Fitting a nanobody to the helices and strand edge of an LpdD-like protein

A binder at this site has to satisfy two kinds of chemistry at once. The target, a bacterial LpdD-like chaperone-like domain-containing protein, offers a strand edge with backbone groups available for hydrogen bonding, beside helices where greasy and charged side chains lie close together. Covering the greasy parts risks stripping water from the charges without giving them a partner. All structures and binding effects described here are computed predictions, and none is an experimental measurement.

The target sequence: MVEYELTKGKGRVRIHATVNSMGSDLVVRIYNRNAHIGAVAIGDYDCEQERASVSVITRLGHKDDALAGEAAYLLSKSIKRAVCVIAGVHLDNITSEEIDKILANTRSAISEIVDVCNQQKHVN

The starting binder, a nanobody: QVQLVESGGGLVQPGGSLRLSCAASGFNFRISIMNWVRQPPGKGLEWVSGIFTSGKTATYADSVEGRFTIIRDNDKKMVYLQMTSLKTEDTAVYYCAKDGSGGKYEVGSLRGLDSEGQGTQVTVSS

Folding the sequences together gives this model.
Amino acid sequence: MVEYELTKGKGRVRIHATVNSMGSDLVVRIYNRNAHIGAVAIGDYDCEQERASVSVITRLGHKDDALAGEAAYLLSKSIKRAVCVIAGVHLDNITSEEIDKILANTRSAISEIVDVCNQQKHVN
Amino acid sequence: QVQLVESGGGLVQPGGSLRLSCAASGFNFRISIMNWVRQPPGKGLEWVSGIFTSGKTATYADSVEGRFTIIRDNDKKMVYLQMTSLKTEDTAVYYCAKDGSGGKYEVGSLRGLDSEGQGTQVTVSS
């Protein structure tokens, strides 16, 4: 069911991503250890308009919406598919520096997912 | 208390440029998606541009894409809108807005956005 997994960063700011296919579309979980679902985002690509749009649902008391939304936008626009992102990242007493590192690690994960999708097009 | 203070508006001729600023306080700016919205004379609000938390991903309404650039500075808690090639249709009061607390929203729309400021007037006229 899981097509692949990847990890970015170390320690408290380590981010995991799992990627599953649903037809040509992707379902991506972005999370850290002991996290639970904080937000869900759908990036929807309109081939006729050549544009991505994103809808985000955030659970009460969670701030994963920006992370989920950006990931869904970038992935959907880059691979030209629908992408569902499920985000759950939680750190007690998180600092501004740790927030920045988590965002950078998430963007690194997104970049690798795009690269893998491009490689799969070449070999498949 | 959430505060968003817009500035930098003014009177400009068509084809001109302006840079709007928004100073933010009272919320965790670094994890908020920030937006510009505008209200043309006698019309409702319309969404103009948004920028994700890192400042590296931005979105634009079709009517302004290629002419406007949204920028954020997370350390200073500032959002900017660099406007070029201004048209009379760009005349409006401009507000910055953040994503709302919890619930749901759509990137590229007014849904779920909180606007707290007085706005800054942009007038594009010969």
């Amino acid at each position: 069911m899981v097509e692949y997994e990847l990890t970015k960063g170390k320690g408290r700011v380590r981010i995991h991503a799992t990627v599953n296919s649903m037809g040509s579309d992707l379902v991506v979980r972005i999370y850290n250890r002991n996290a639970h679902i904080g937000a869900v985002a759908i990036g929807d690509y309109d081939c006729e308009q050549e544009r991505a749009s994103v809808s985000v649902i955030t659970r009460l008391g969670h701030k994963d919406d920006a992370l989920a939304g950006e990931a869904a936008y970038l992935l959907s626009k880059s691979i030209k598919r629908a992408v569902c992102v499920i985000a759950g990242v939680h750190l007690d007493n998180i600092t501004s520096e740790e927030i920045d590192k988590i965002l950078a690690n998430t963007r690194s994960a997104i970049s690798e997912i795009v690269d893998v999708c491009n490689q799969q097009k070449h070999v498949n | 208390q959430v505060q968003l203070v817009e500035s930098g508006g003014g009177l400009v001729q068509p084809g001109g440029s302006l840079r709007l600023s928004c100073a933010a306080s009272g919320f965790n700016f670094r994890i908020s998606i920030m937006n510009w919205v505008r209200q043309p004379p006698g019309k409702g609000l319309e969404w103009v541009s948004g920028i994700f938390t890192s400042g590296k991903t931005a979105t634009y309404a079709d009517s302004v894409e290629g002419r406007f650039t949204i920028i954020r500075d997370n350390d200073k808690k500032m959002v900017y809108l660099q406007m070029t090639s201004l048209k009379t249709e760009d005349t409006a009061v401009y507000y910055c807005a953040k994503d709302g607390s919890g619930g749901k929203y759509e990137v590229g729309s007014l849904r779920g956005l909180d606007s707290e400021g007085q706005g800054t007037q942009v007038t594009v006229s010969s």

Residues are numbered sequentially along each chain, without an antibody numbering scheme. Each design makes one swap in the parent sequence, meaning the best one so far, and is compared with it.

The first design, K104L, changes a binder lysine that only brushes V56 and I57 on the target's strand. With K104L in place, predicted binding rises, and the swap enters the parent sequence. Leucine touches the same residues just as lightly, so contacts alone do not explain the gain. An uncharged side chain may simply be easier to accommodate beside these hydrophobic neighbors.

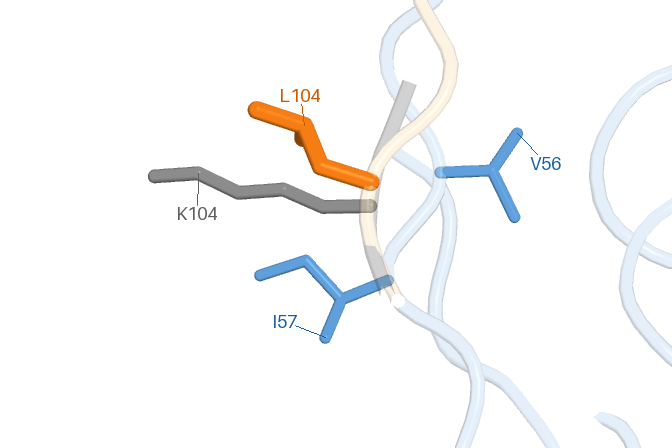
K104L beside target V56 and I57, with the old side chain gray, the new one orange and target residues blue. Only one of the repeated predictions is pictured each time, with dashes for its possible hydrogen bonds; some don't hold up in repeat predictions, and the text doesn't count them.

K56E reverses the charge of a binder lysine lying against target R107. The variant is predicted to associate about as readily as the parent sequence, which stays unchanged. Glutamate forms a salt bridge with R107, but binder S54 loses its hydrogen bond to target E70, and binder R30 its packing against target D100. These changes may cancel out.

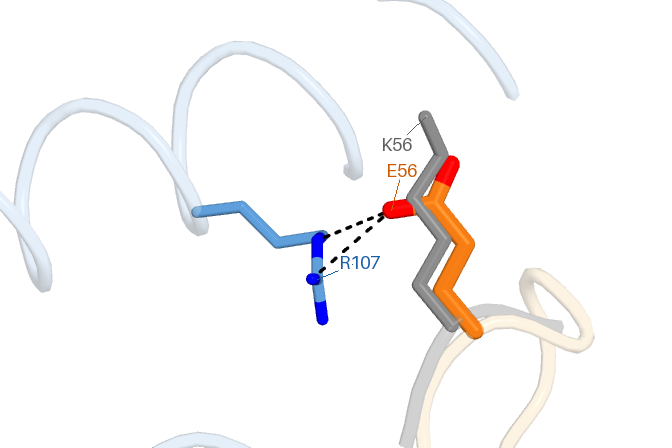
K56E next to target R107.

E106G removes a binder side chain that grazes target V54 and S55. Should E106G be adopted, the target is expected to be held far more weakly, so glutamate stays. No reliable bound arrangement emerges for the variant. Because the flanking binder residues, Y105 and V107, pair with the target's backbone, glycine may loosen a segment that needs to hold its shape.

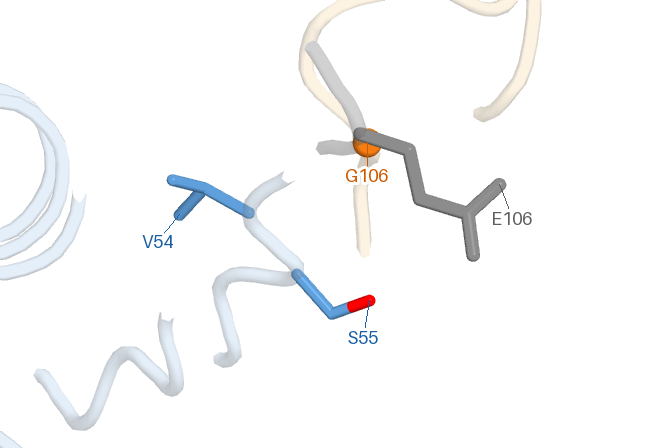
E106G with target V54 and S55.

F52K puts lysine in place of the binder phenylalanine that rests on target G69, E70 and Y73. The F52K variant is one to drop: it is predicted to bind far worse. It cannot be placed on the target with confidence. Glycine leaves an open patch on a helix, which a flat ring probably covers much better than a flexible, charged chain.

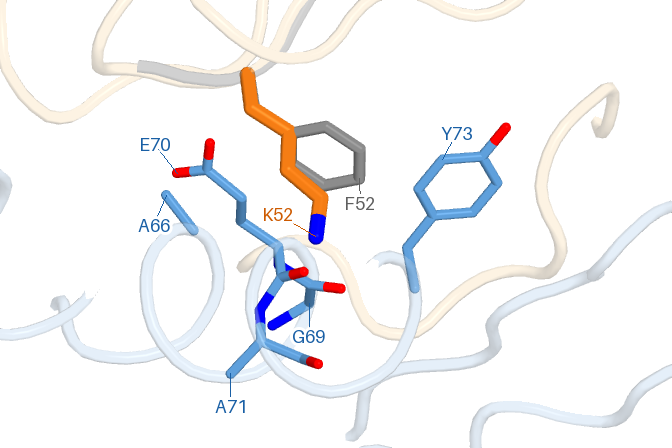
F52K laid onto the parent's pose, near target G69, E70 and Y73.

F52Q replaces the same ring, over the same target residues, with neutral glutamine. With F52Q in place, predicted binding falls sharply, and phenylalanine is retained. The bound arrangement is again uncertain. Since a neutral replacement also fails, loss of the aromatic surface is a likelier explanation for both results than charge.

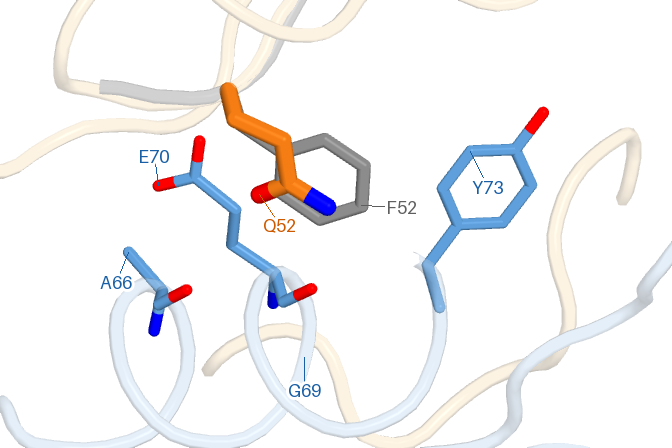
F52Q laid onto the parent's pose, near target A66, G69, E70 and Y73.

R30H alters a binder arginine that lies along target S96, I99 and D100, with a hydrogen bond to S96 and a salt bridge to D100. The variant is predicted to associate less readily and is set aside. Histidine still meets S96 and I99, but the bond to S96 is gone and the salt bridge becomes a hydrogen bond. A shorter, mostly neutral side chain seems a poorer partner for the aspartate.

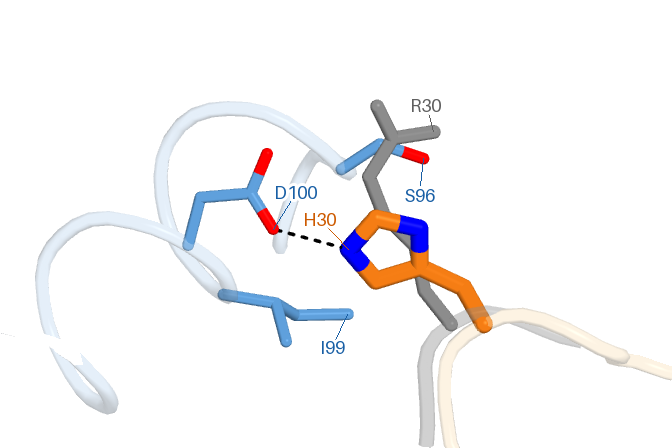
R30H among target S96, I99 and D100.

T57W enlarges a binder threonine that hydrogen-bonds to target E70 and R107 while nestling against E70, Y73 and L74. Should T57W be adopted, the modelled hold on the target will be far weaker, so threonine stays. The variant has no dependable pose. Tryptophan is probably too bulky here, and it lacks the hydroxyl that serves both charged neighbors.

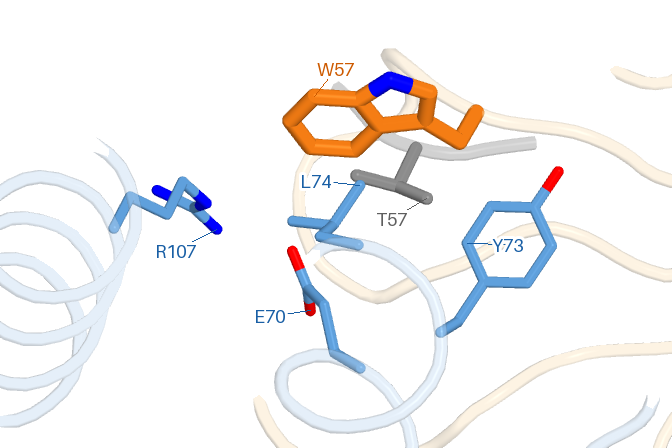
T57W with target E70, Y73, L74 and R107.

Y105T shrinks a binder tyrosine that leans on target V56 and pairs with it backbone to backbone. The Y105T variant is dropped, as it is computed to bind worse. The backbone hydrogen bond survives, but packing against V56 disappears, as does that of binder R30 against target D100. Strand pairing apparently benefits from a larger side chain alongside it.

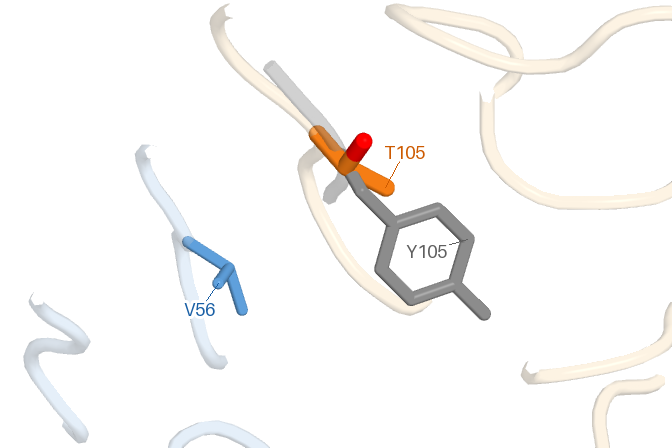
Y105T beside target V56.

A58M lengthens a binder alanine at the fringe of target Y73. With A58M in place, predicted binding stays about level, and the parent sequence is unchanged. Methionine makes the same marginal contact, suggesting that its extra atoms find little to cover.

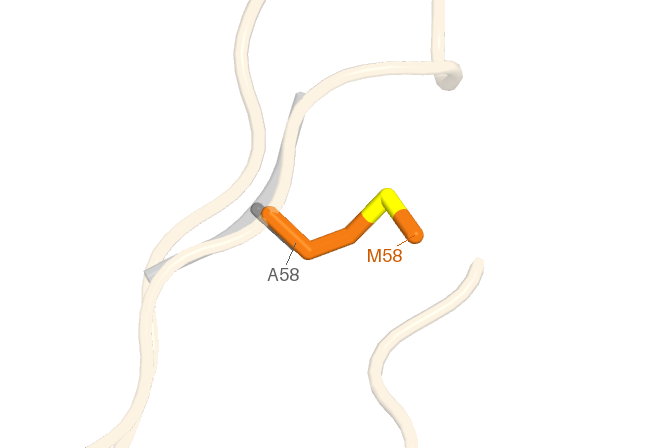
A58M, with no target residue close enough to be drawn.

I31V trims a carbon from the binder isoleucine touching target K63 and I99. This variant is predicted to associate more readily and becomes the parent sequence, keeping K104L. Valine sits against target K63 and D64. Elsewhere, binder I33 leaves target A66, and binder D99 moves away from the like-charged target D65. The smaller side chain may allow a more comfortable seating, with less repulsion.

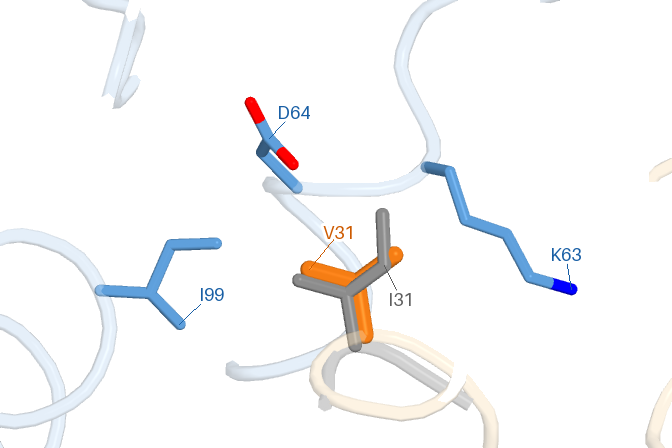
I31V among target K63, D64 and I99.

K56E is now tried in this new parent, where the binder lysine still lies against target R107. Should K56E be adopted here, the target is predicted to be held more weakly, so lysine remains. Glutamate touches R107 but forms no salt bridge this time. Taken together, the two designs suggest that an opposite charge nearby is no assurance of a useful ion pair.

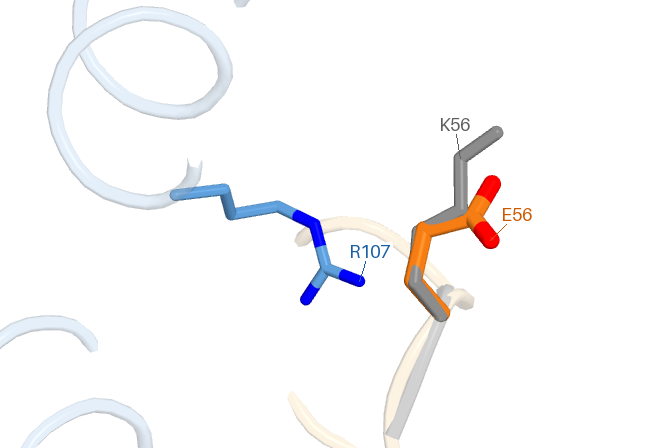
K56E in the V31 background, next to target R107.

S54Y puts a large ring where a binder serine hydrogen-bonds to target E70. The S54Y variant is a drop, with worse predicted binding. Tyrosine reaches target L67, E70, L103, T106 and R107 and bonds to the backbone of A71, while the binder's backbone now bonds to E70. However, binder K56 loses touch with target R107. The richer contacts do not explain the decline, though fitting the ring may strain the loop or bury polar groups.

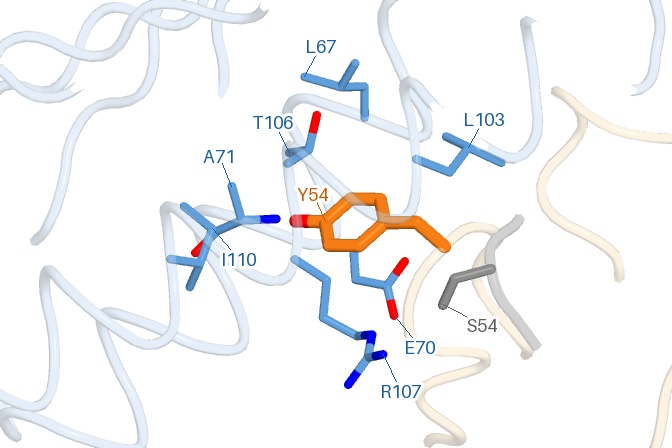
S54Y surrounded by target L67, E70, A71, L103, T106 and R107.

T53A pares down a binder threonine that scarcely reaches target E70 and L103. With T53A in place, computed binding rises, and the swap joins K104L and I31V in the parent sequence. Alanine lightly touches target A66 and L103. Binder I33 settles back onto A66, although binder D99 again nears target D65. Removing a hydroxyl with no evident partner on the target may let the surfaces fit more easily.

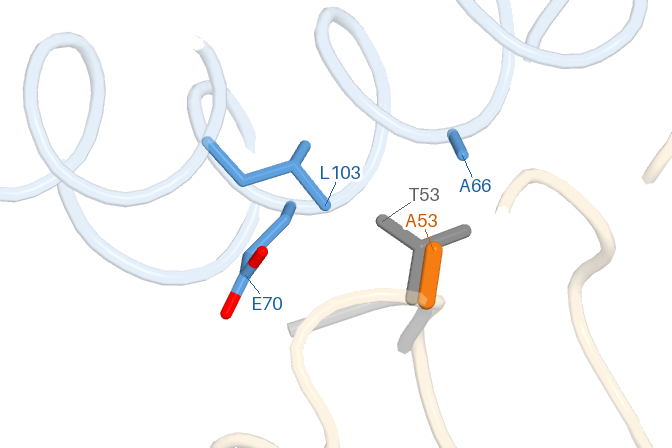
T53A near target A66, E70 and L103.

V31S makes a polar residue of the binder valine, which in the current parent contacts target K63 and I99. The variant is expected to associate less readily, so valine stays. Serine keeps K63 but loses I99. Alongside the isoleucine result, this suggests a preference for a side chain that is compact yet still hydrophobic.

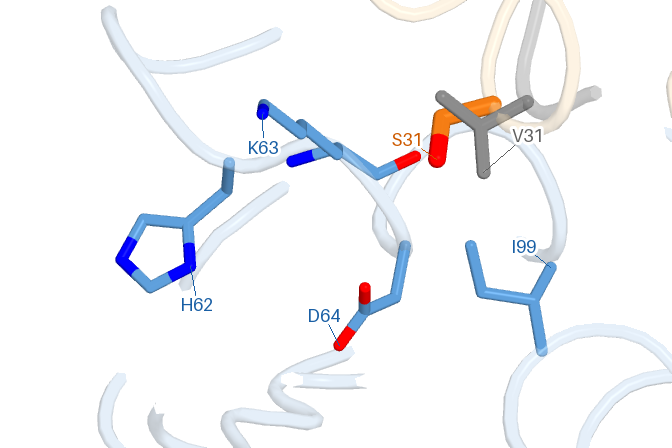
V31S with target H62, K63, D64 and I99.

R30K keeps the charge of the binder arginine that rests on target S96 and I99 and forms a salt bridge with D100. Should R30K be adopted, the predicted grip will be weaker, so it is passed over. Lysine preserves those contacts and adds hydrogen bonds to S96, leaving the loss unexplained. Arginine's broad, flat charged group may fit in a way that neither lysine nor histidine matches.

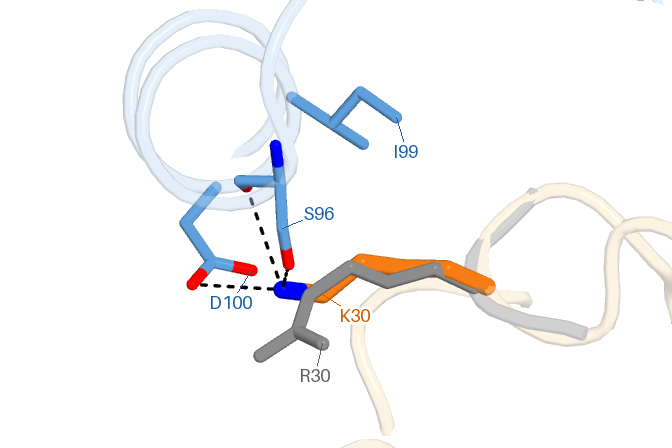
R30K among target S96, I99 and D100.

Y105F removes the hydroxyl from the binder tyrosine whose backbone pairs with target V56. The Y105F variant brings no clear gain or loss in predicted binding, and tyrosine is retained. Phenylalanine keeps the backbone bond and lays its ring against V56. Given the threonine result, the ring appears to matter and the hydroxyl to be dispensable.

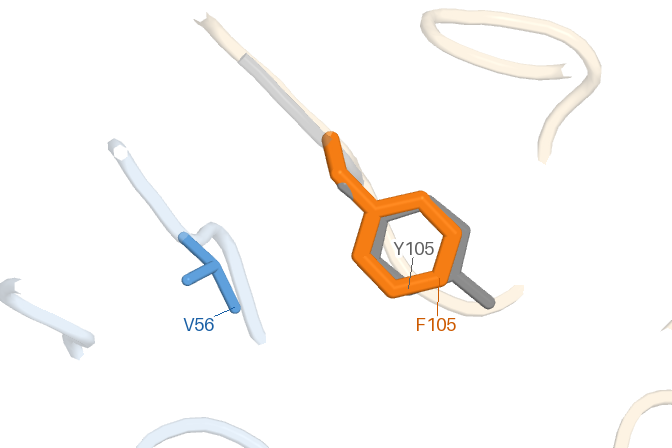
Y105F beside target V56.

T57Y returns to the binder threonine that bonds to target E70 and R107 and adjoins Y73 and L74. With T57Y in place, predicted binding falls steeply, and the swap is rejected. Tyrosine touches all of these residues but makes neither hydrogen bond. Binder S54 gains a backbone bond to E70, while binder K56 comes close to the like-charged R107. As with tryptophan, bulk seems a poor substitute for a well-placed hydroxyl.

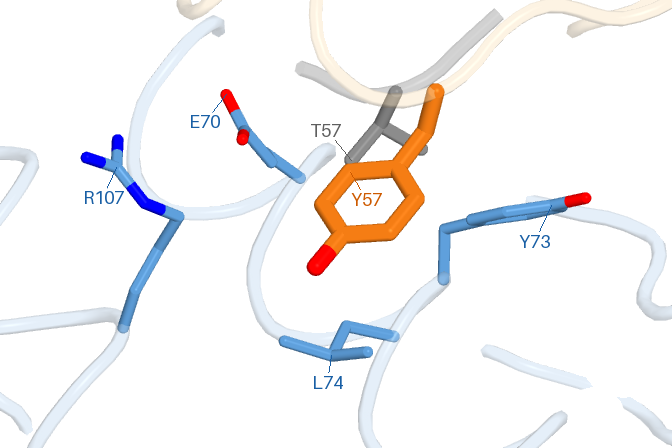
T57Y with target E70, Y73, L74 and R107.

G103L adds a side chain to the binder glycine whose backbone pairs with target T58. The variant is predicted to associate less readily and is not kept. The backbone bond persists, but binder E106 no longer rests on target S55. Glycine may permit a loop shape that leucine distorts.

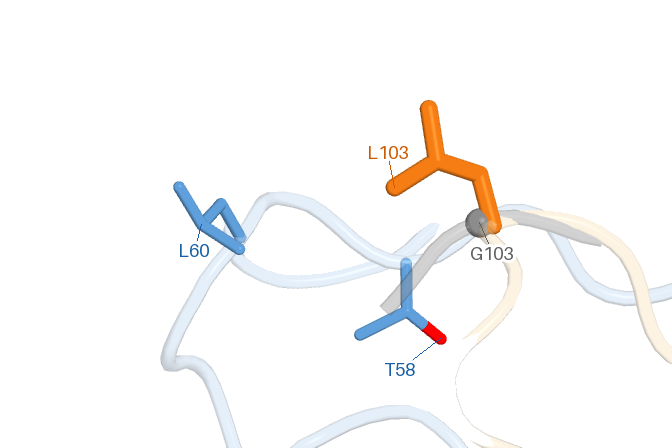
G103L near target T58 and L60.

The best design overall carries I31V, T53A and K104L. It is predicted to bind far better than the start, with moderate confidence in the modelled interface.

Its sequence: QVQLVESGGGLVQPGGSLRLSCAASGFNFRVSIMNWVRQPPGKGLEWVSGIFASGKTATYADSVEGRFTIIRDNDKKMVYLQMTSLKTEDTAVYYCAKDGSGGLYEVGSLRGLDSEGQGTQVTVSS

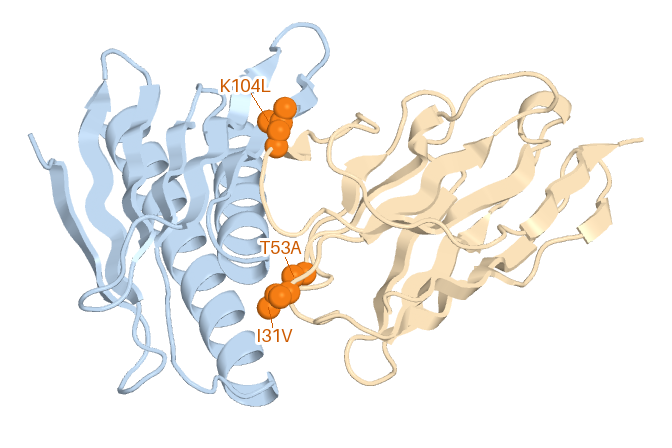
The whole final complex, with the target pale blue, the binder pale orange and the side chains from I31V, T53A and K104L as orange spheres.

On this target's helices, the predictions favor a binder with an aromatic F52 over target G69, E70 and Y73, a small hydroxyl-bearing T57 between target E70 and R107, and arginine at position 30 facing target D100. Around those anchors, they favor compact binder residues: valine at 31, alanine at 53 and serine at 54.

Along the strand, the favored binder pairs the backbones of G103, Y105 and V107 with target T58, V56 and V54. It does best with glycine at 103, leucine in preference to lysine at 104, an aromatic ring at 105 and glutamate in preference to glycine at 106. Binder D62 and E65 also form modelled salt bridges with target R51, though no swap tests them.

The predictions weigh most heavily against polar replacements at binder position 52, large rings at 57 and glycine at 106. They offer no reward for reversing the charge at 56 or lengthening the side chain at 58, and they appear to favor a side chain that fits its space over one that merely touches more of the target.